# Designing a minibinder against DNA polymerase III subunit chi

The target is DNA polymerase III subunit chi from Gammaproteobacteria incertae sedis.

Target sequence: MSRVDFYILQNSVADGRYLFACKLAEKVHSLGNRIYIHTSSAADSAALDELLWTFRAGSFLPHAVSQDESMPVLIGHDSEPTDQRQVLINLAGSVPSFFSRFERVVEIIENGDAERQDGRVRFISYREHGIEPTPHNLTL

Starting binder sequence: MSRAERRREARYYEKALRYYLEEYREGASPEEIFEELLHNAGLDEELARAAVEEVLDFYRSGSEEPDFRRYREIYEQ

Co-folded model of the target and the binder:
Amino acid sequence: MSRVDFYILQNSVADGRYLFACKLAEKVHSLGNRIYIHTSSAADSAALDELLWTFRAGSFLPHAVSQDESMPVLIGHDSEPTDQRQVLINLAGSVPSFFSRFERVVEIIENGDAERQDGRVRFISYREHGIEPTPHNLTL
Amino acid sequence: MSRAERRREARYYEKALRYYLEEYREGASPEEIFEELLHNAGLDEELARAAVEEVLDFYRSGSEEPDFRRYREIYEQ
């Protein structure tokens, strides 16, 4: 059964959800995990792909958008990866139907009323699947 | 190696040269840079040695903004 972590941002930072996803992907990769980052669109995937290059000057995290499943960090927006990965980072607006393939699922909630409302919908969705998500408050 | 893979590797290499040139300017030794290229940037030994020499060549050039992109053609062949 998947472990689900909700990271709730306490401050407003430009692209905070995406920025935290990059920092987390780097940390999780350093621990020996392979990661899938799910986005809503090709445009969102391309933006994240670029942010992984630029978010920290000393970061050399190997990553690719959908085409190269040899990469430890894979970004996708249409289909799920075919290989085994431990961690899903969800940057889409809804819970992906394939979330249960992953040992750990990460949700990130930006600071804001609309963002918290959308996050509450996803939180309830995990409960409806029999999972009690663990909330974490954080400041970027 | 595919064209996409070569482009990604060229971008990693370019980023590494840029980052470690700055580390060298700030006092890192060539030996420290070599170790970081192997372990942090993930280059193989031969490429890491070449990268150290390139960092030193960039430094000796005196340019504040060397053309870090010149290696893309090598990796995209």
């Amino acid at each position: 059964m998947s472990r689900v972590d909700f990271y709730i941002l306490q401050n407003s930072v430009a692209d905070g959800r995406y920025l935290f996803a990059c920092k987390l992907a780097e940390k999780v990769h350093s621990l020996g995990n392979r990661i899938y980052i799910h986005t809503s669109s090709a445009a969102d995937s391309a933006a994240l792909d670029e942010l992984l290059w630029t978010f920290r000057a000393g970061s050399f995290l190997p990553h690719a958008v959908s085409q190269d499943e040899s990469m430890p960090v894979l970004i996708g927006h249409d289909s799920e990866p075919t290989d085994q990965r431990q961690v899903l980072i969800n940057l889409a607006g809804s819970v992906p139907s394939f979330f249960s393939r992953f040992e750990r699922v990460v949700e990130i909630i930006e600071n804001g009323d609309a963002e918290r409302q959308d996050g509450r919908v996803r939180f309830i969705s995990y409960r409806e699947h029999g999972i009690e998500p663990t909330p974490h408050n954080l400041t970027l | 190696m595919s064209r996409a893979e070569r482009r990604r590797e060229a971008r990693y290499y370019e980023k590494a040269l840029r980052y470690y040139l700055e580390e060298y300017r700030e006092g890192a030794s060539p030996e420290e840079i070599f170790e970081e290229l192997l372990h942090n940037a993930g280059l193989d030994e031969e490429l890491a040695r070449a990268a150290v020499e390139e960092v030193l060549d960039f430094y000796r050039s005196g340019s504040e903004e060397p053309d870090f992109r010149r290696y893309r053609e090598i990796y995209e062949q």

All structures and binding effects described here are computed estimates, which only experiments could confirm.

## Helix 1 and its neighbours around target W53 and F60

The first candidate combines R8H, K15H and Y19M in binder helix 1, and predicted affinity falls. In the starting design, binder R8 lies against target W53 and forms a salt bridge with target D68. Binder K15 hydrogen-bonds to the target backbone at W53, R56 and S59, while binder Y19 covers target A57, G58 and F60. The variant cannot be placed reliably on the target, so its new contacts are unknown and no single substitution can take the blame. The starting design remains the running best.

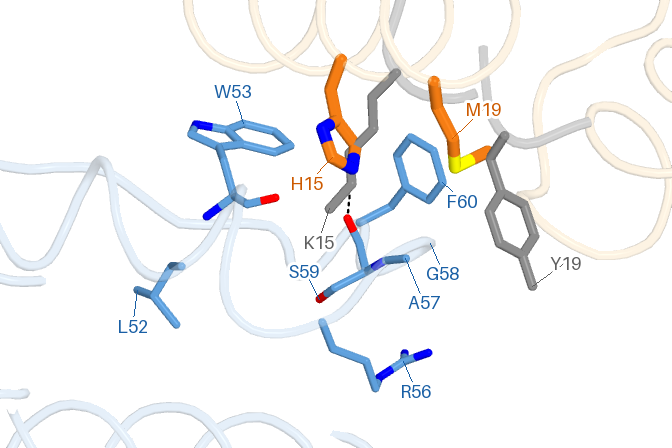
K15H and Y19M near target W53 and R56 through F60, with old side chains in gray, new ones in orange and target residues in blue. Here and below, any dashes link polar atoms that lie close in one sampled model; the text counts only contacts that most of the models share.

R11N, also in helix 1, comes out behind in the prediction. Binder R11 forms a salt bridge with target E50 and rests against target W53, whereas the asparagine variant has no dependable binding geometry. Asparagine is short and neutral, so it probably supplies neither the charge for the glutamate nor the reach to lie along the tryptophan ring. The binder keeps R11.

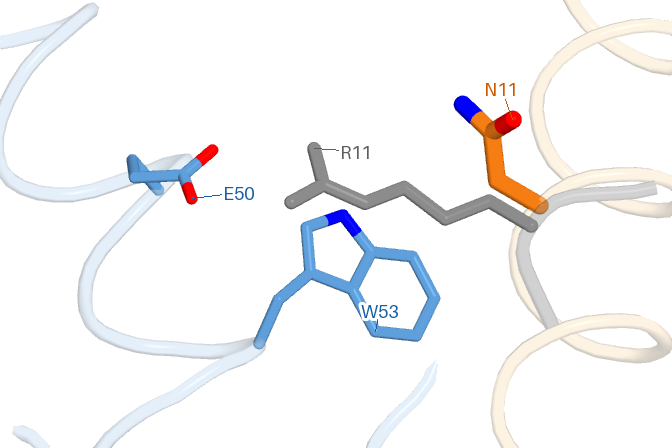
R11N beside target E50 and W53.

With A41F in helix 2, predicted affinity falls. The small methyl group of binder A41 touches target F60, and the model finds no convincing arrangement once a phenyl ring is added. The larger side chain may be hard to accommodate in this version of the interface, and it is not kept.

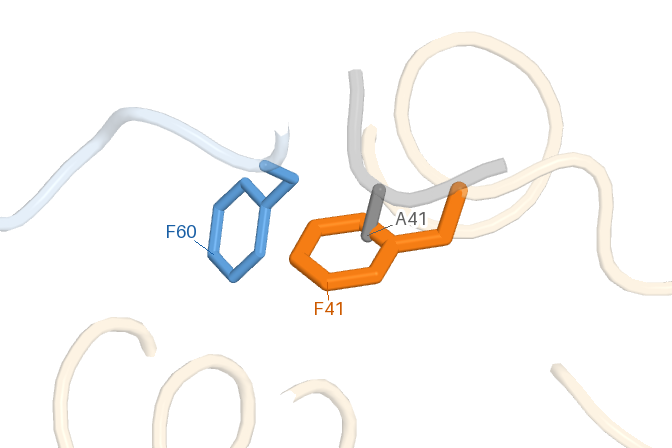
A41F beside target F60, with the variant laid onto the earlier design's pose.

Back in helix 1, R8Y comes out ahead in the prediction. The arginine's salt bridge to target D68 is gone, but tyrosine keeps the contact with target W53, adds target P62 and M71, and hydrogen-bonds to the backbone of target F60. An aromatic ring with a polar tip seems to suit this largely nonpolar patch better than a flexible, charged chain.

Elsewhere, binder E5 gains a hydrogen bond to target S70 and binder K15 gains one to the backbone of target A57, while binder Y20 and A41 draw away from target F60. R8Y joins the running best.

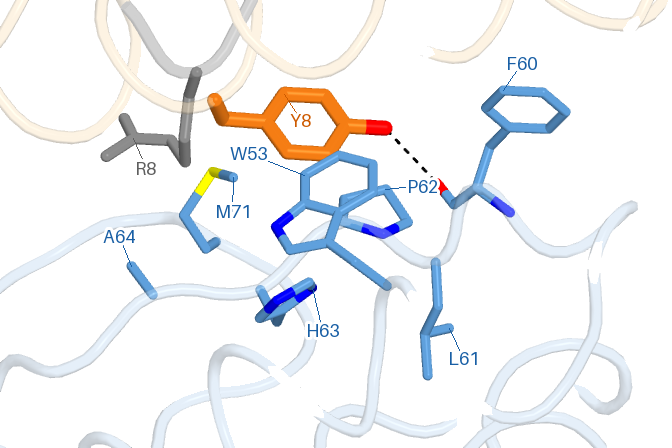
R8Y among target W53, F60, P62 and M71.

The next candidate carries Y12A, one turn along helix 1, and predicted affinity rises sharply. In the running best, binder Y12 leans on target F60, whereas the alanine sits against target W53. Binder L37 also comes into contact with target F60 as binder Y19 loses touch with it. A plausible reading is that the tyrosine is too bulky here, and that a methyl group lets the helix settle more snugly. Y12A is carried forward with R8Y.

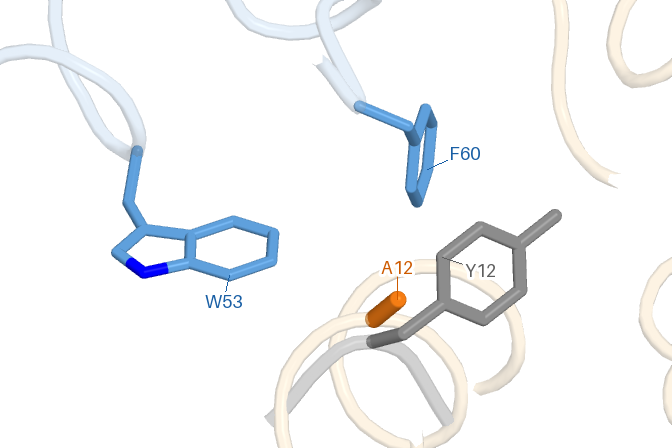
Y12A with target W53 and F60.

A4H, near the start of helix 1, leaves predicted affinity about the same. Binder A4 touches target D68 and makes a backbone hydrogen bond with it. Histidine instead contacts target A64, S66 and E69, and binder S2 gains a hydrogen bond to target E69. This looks like an even exchange of peripheral contacts, and the running best keeps alanine.

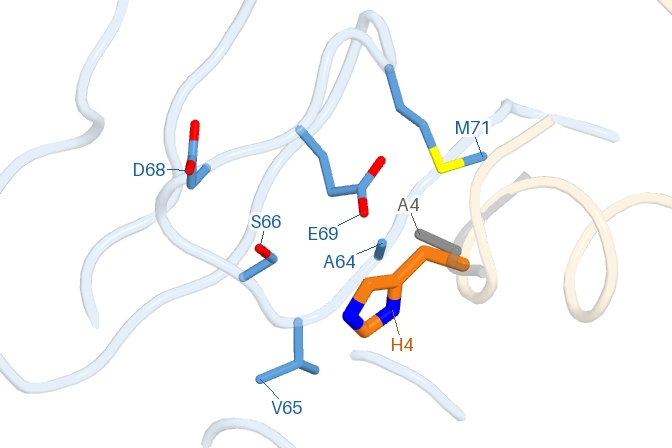
A4H near target A64, S66, D68 and E69.

Predicted affinity falls with K15Q in helix 1. The lysine hydrogen-bonds to the target backbone at W53, R56, A57 and S59. Glutamine keeps the bonds to target W53 and S59, but loses those to target R56 and A57 and no longer rests against A57. Lysine's positively charged tip is well suited to a cluster of backbone carbonyl oxygens, which a shorter, neutral amide probably satisfies only in part. The binder retains K15.

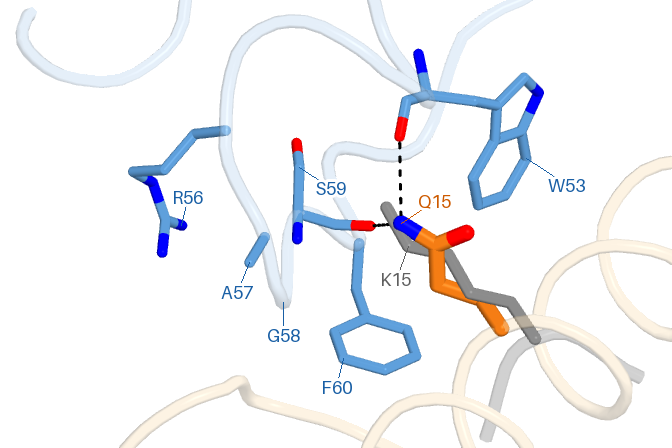
K15Q with target W53 and the loop from R56 to F60.

## Helices 2 and 3

A41F in helix 2, now made on the binder carrying Y8 and A12, comes out about level in the prediction. Here the alanine only grazes target F60, while phenylalanine reaches both G58 and F60 of the target. Binder A12 gains contact with target F60 and binder L37 loses it. The ring seems to have room in this setting, but it may merely redistribute the packing. The running best is unchanged.

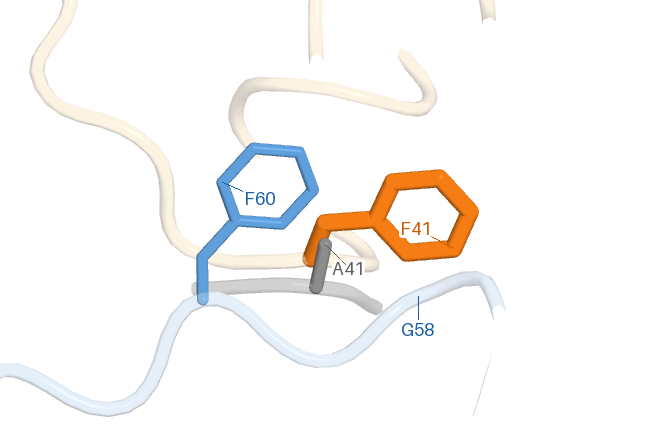
A41F next to target G58 and F60.

In helix 3, E54D raises predicted affinity. Neither the glutamate nor the shorter aspartate makes a lasting contact with the target. Binder Y20 returns to target F60 and binder L37 leaves it, which might reflect a small shift in how the helices sit, but the contacts do not really explain the gain. E54D becomes part of the running best.

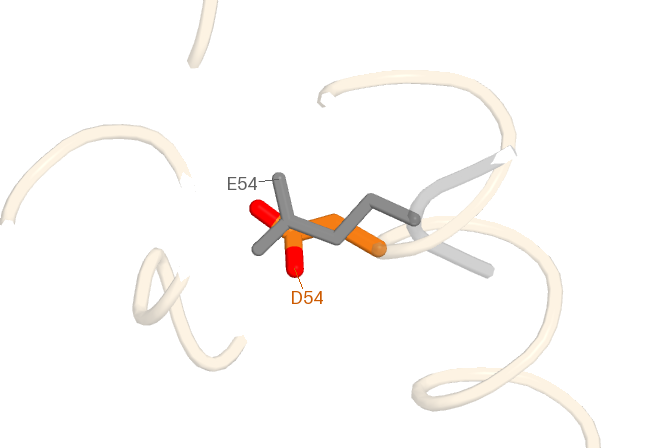
E54D, with no target residue close enough to be drawn.

## The binder face along the target's R56 to P62 loop

K15R in helix 1 comes out far behind in the prediction. Arginine preserves the positive charge and the hydrogen bonds to the target backbone at W53, R56 and S59. Like glutamine, however, it loses both the hydrogen bond and the packing that lysine makes with target A57. A new contact between binder Y8 and target L61 does not make up the difference. Charge alone appears insufficient, and the compact ammonium group probably fits this loop better than a broad, flat guanidinium. Lysine stays.

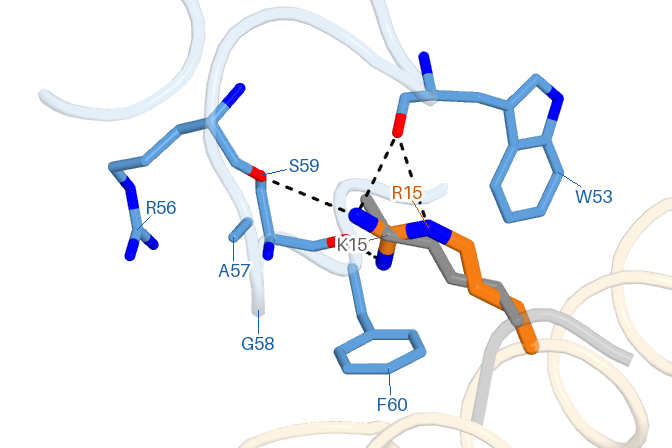
K15R with target W53, R56, A57, S59 and F60.

At the adjacent position, A16N lowers predicted affinity steeply. Binder A16 sits against the ring of target F60, and the asparagine variant yields no trustworthy model of the complex. A larger, polar side chain may crowd that ring or bury an amide without hydrogen-bonding partners. The substitution is dropped.

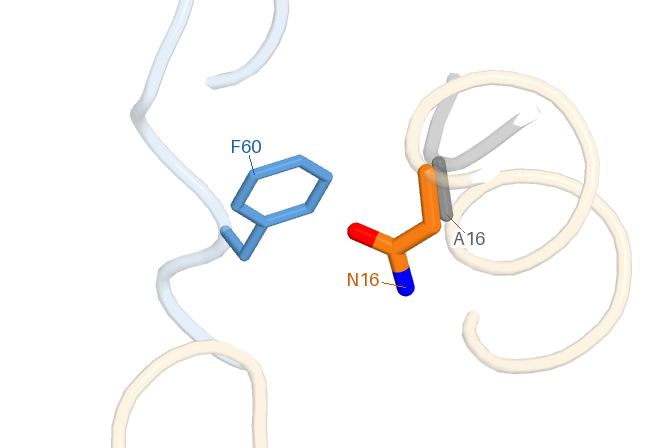
A16N beside target F60.

Another candidate combines E5Y and Y8D in helix 1 with N40E in helix 2, and it comes out far behind in the prediction. In the running best, binder E5 hydrogen-bonds to target S70, binder Y8 lies among target W53, P62 and M71, and binder N40 hydrogen-bonds to the backbone of target G58. The variant's placement is too uncertain to show what replaces these contacts. Aspartate seems a poor match for a nonpolar patch, and a glutamate side chain cannot donate a hydrogen bond as asparagine can, but the effects cannot be separated. None of the substitutions is kept.

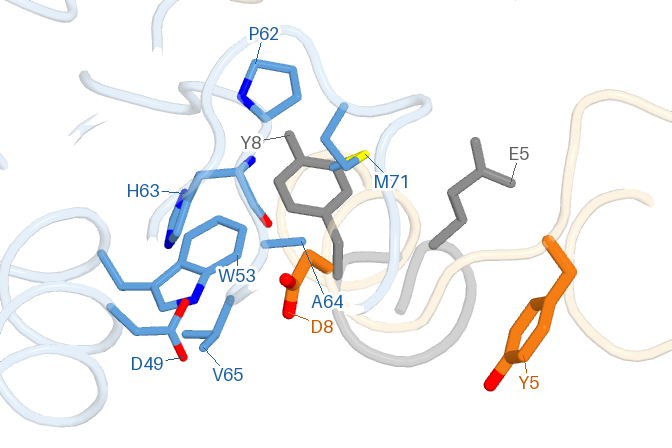
Y8D and E5Y near target D49, W53, P62 through V65, and M71.

When A41F is made in helix 2 of the running best, which now includes D54, predicted affinity falls sharply. Binder A41 is by now back against target F60. Phenylalanine again reaches target G58 and F60, but binder N40 loses its hydrogen bond to the backbone of target G58.

The same substitution is thus neutral where alanine scarcely reaches target F60, and harmful where alanine already sits against it. This suggests that the ring is tolerated only when there is slack at this position. Alanine is retained.

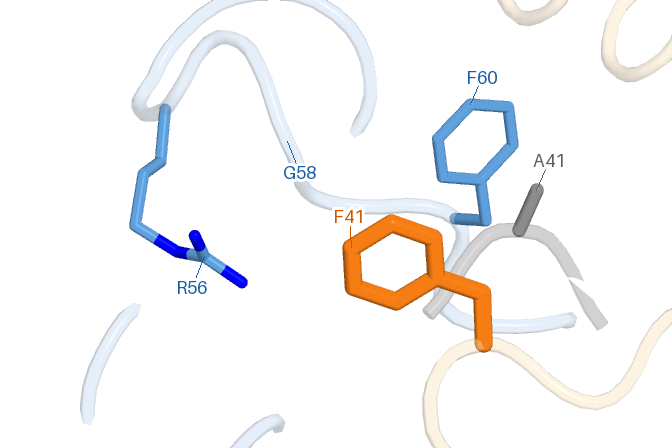
A41F with target R56, G58 and F60, with the old binder laid onto the new pose.

A12G in helix 1 brings a large fall in predicted affinity. Alanine's methyl group rests on target W53, whereas glycine only brushes target W53 and F60. Binder N40 picks up a contact with target F60. Glycine probably leaves a gap, and its flexibility may also destabilize the helix. Set beside Y12A, this points to a preference for a small side chain over either a bulky one or none. The binder keeps A12.

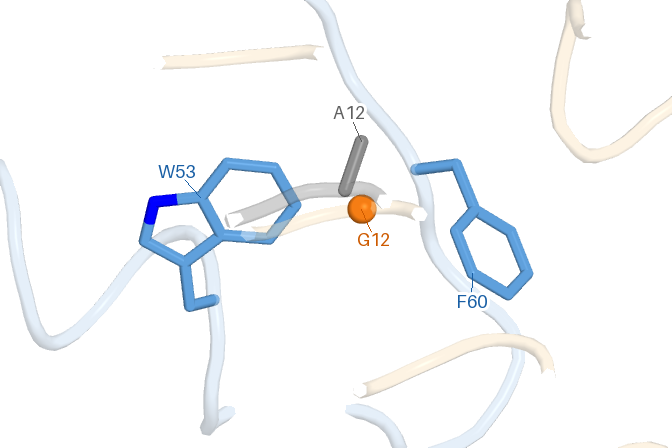
A12G with target W53 and F60.

## The binder's loops and helix 4

S2R, in the binder's N-terminal loop, comes out behind in the prediction. Serine has no persistent target contact in the running best, while arginine lies against target E69 without forming a salt bridge. A positive charge near an acidic stretch might be expected to help, so the contacts leave this loss unexplained. Serine stays.

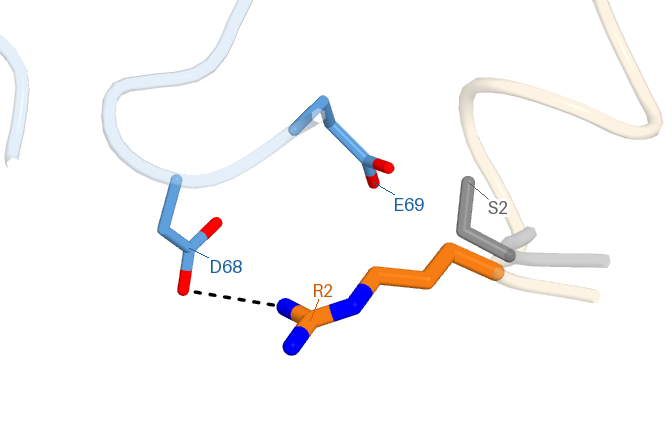
S2R near target D68 and E69.

The next candidate joins the loop substitutions L43F and F68R with I74L in helix 4, and predicted affinity rises. None of these binder positions holds a contact with the target before or after the change. At the interface, binder Y8 adds target L61 to its neighbours. An indirect effect through the binder's own fold is possible, but the gain cannot be assigned to any one substitution. All three enter the running best.

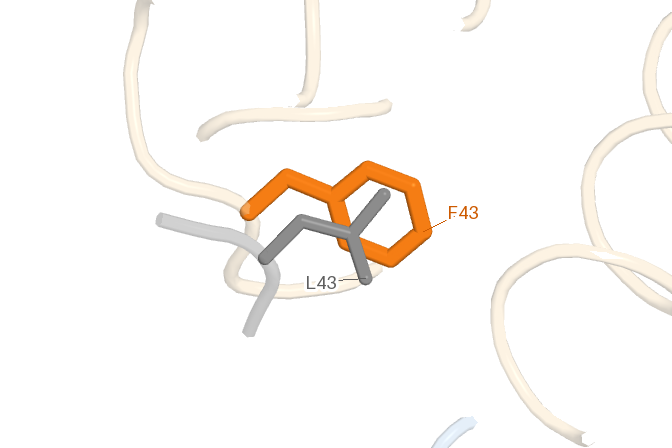
L43F, with no target residue near enough to be shown.

## Helices 1 and 2 near target W53

Y8F and A12L in helix 1, together with I33L in helix 2, come out behind in the prediction. Phenylalanine keeps the tyrosine's packing partners and adds target H63, but it has no hydroxyl, and the hydrogen bond to the backbone of target F60 disappears. Binder L12 touches target F60 as well as W53, and binder position 33 stays clear of the target. Binder Y19 and N40 both gain contact with target F60, while binder K15 loses its hydrogen bond to the backbone of target A57.

The added packing apparently fails to repay the lost hydrogen bonds. That would fit the earlier results at binder positions 12 and 15, although this candidate does not isolate any of its substitutions. The running best stands.

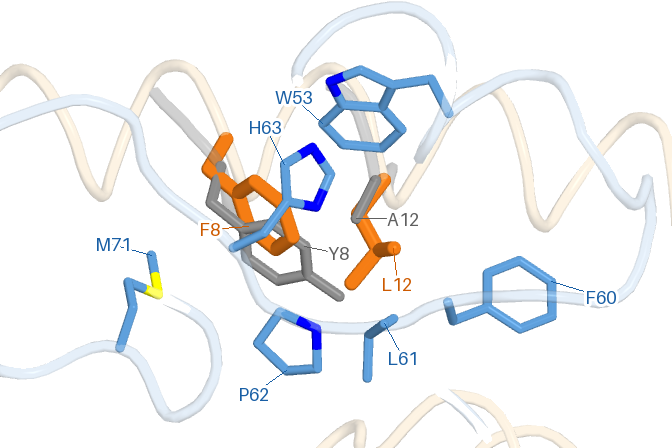
Y8F and A12L among target W53, F60 through H63, and M71.

## The whole interface

The best design overall carries R8Y, Y12A, L43F, E54D, F68R and I74L. It comes out far ahead of the starting design in the prediction, and its interface is modelled with confidence.

Final binder sequence: MSRAERRYEARAYEKALRYYLEEYREGASPEEIFEELLHNAGFDEELARAAVEDVLDFYRSGSEEPDRRRYRELYEQ

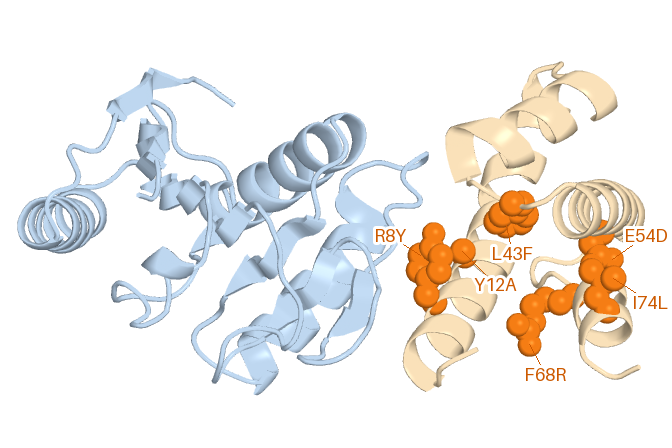
The whole final complex, with the target in pale blue, the binder in pale orange and the side chains that differ from the start as orange spheres.

The predictions favor a binder whose helix 1 lies close against target W53 and F60 and hydrogen-bonds to the backbone of the loop between them. At binder position 8 they favor tyrosine, which nestles among target W53, L61, P62 and M71 and bonds to the backbone of target F60. At binder position 15 they favor lysine over both glutamine and arginine, apparently because it engages the target backbone at A57 as well as at W53, R56 and S59. Binder R11 supplies a long, positive side chain that pairs with target E50 and lies along target W53.

Alanine is the favored residue at binder positions 12, 16 and 41, where the helices meet the target's aromatic rings. Around this centre, binder Y19 covers target A57 and G58, binder Y20 touches target F60, and binder N40 bonds to the backbone of target G58. Binder S2 and E5 add hydrogen bonds to target E69 and S70, respectively. The individual worth of these outer contacts is less certain, and substitutions away from the interface can also raise predicted affinity.

The predictions argue against a bulky residue or glycine at binder position 12, an amide at positions 11, 15 or 16, and phenylalanine at position 41. More generally, they disfavor extra packing that comes at the cost of hydrogen bonds to the backbone of the target loop.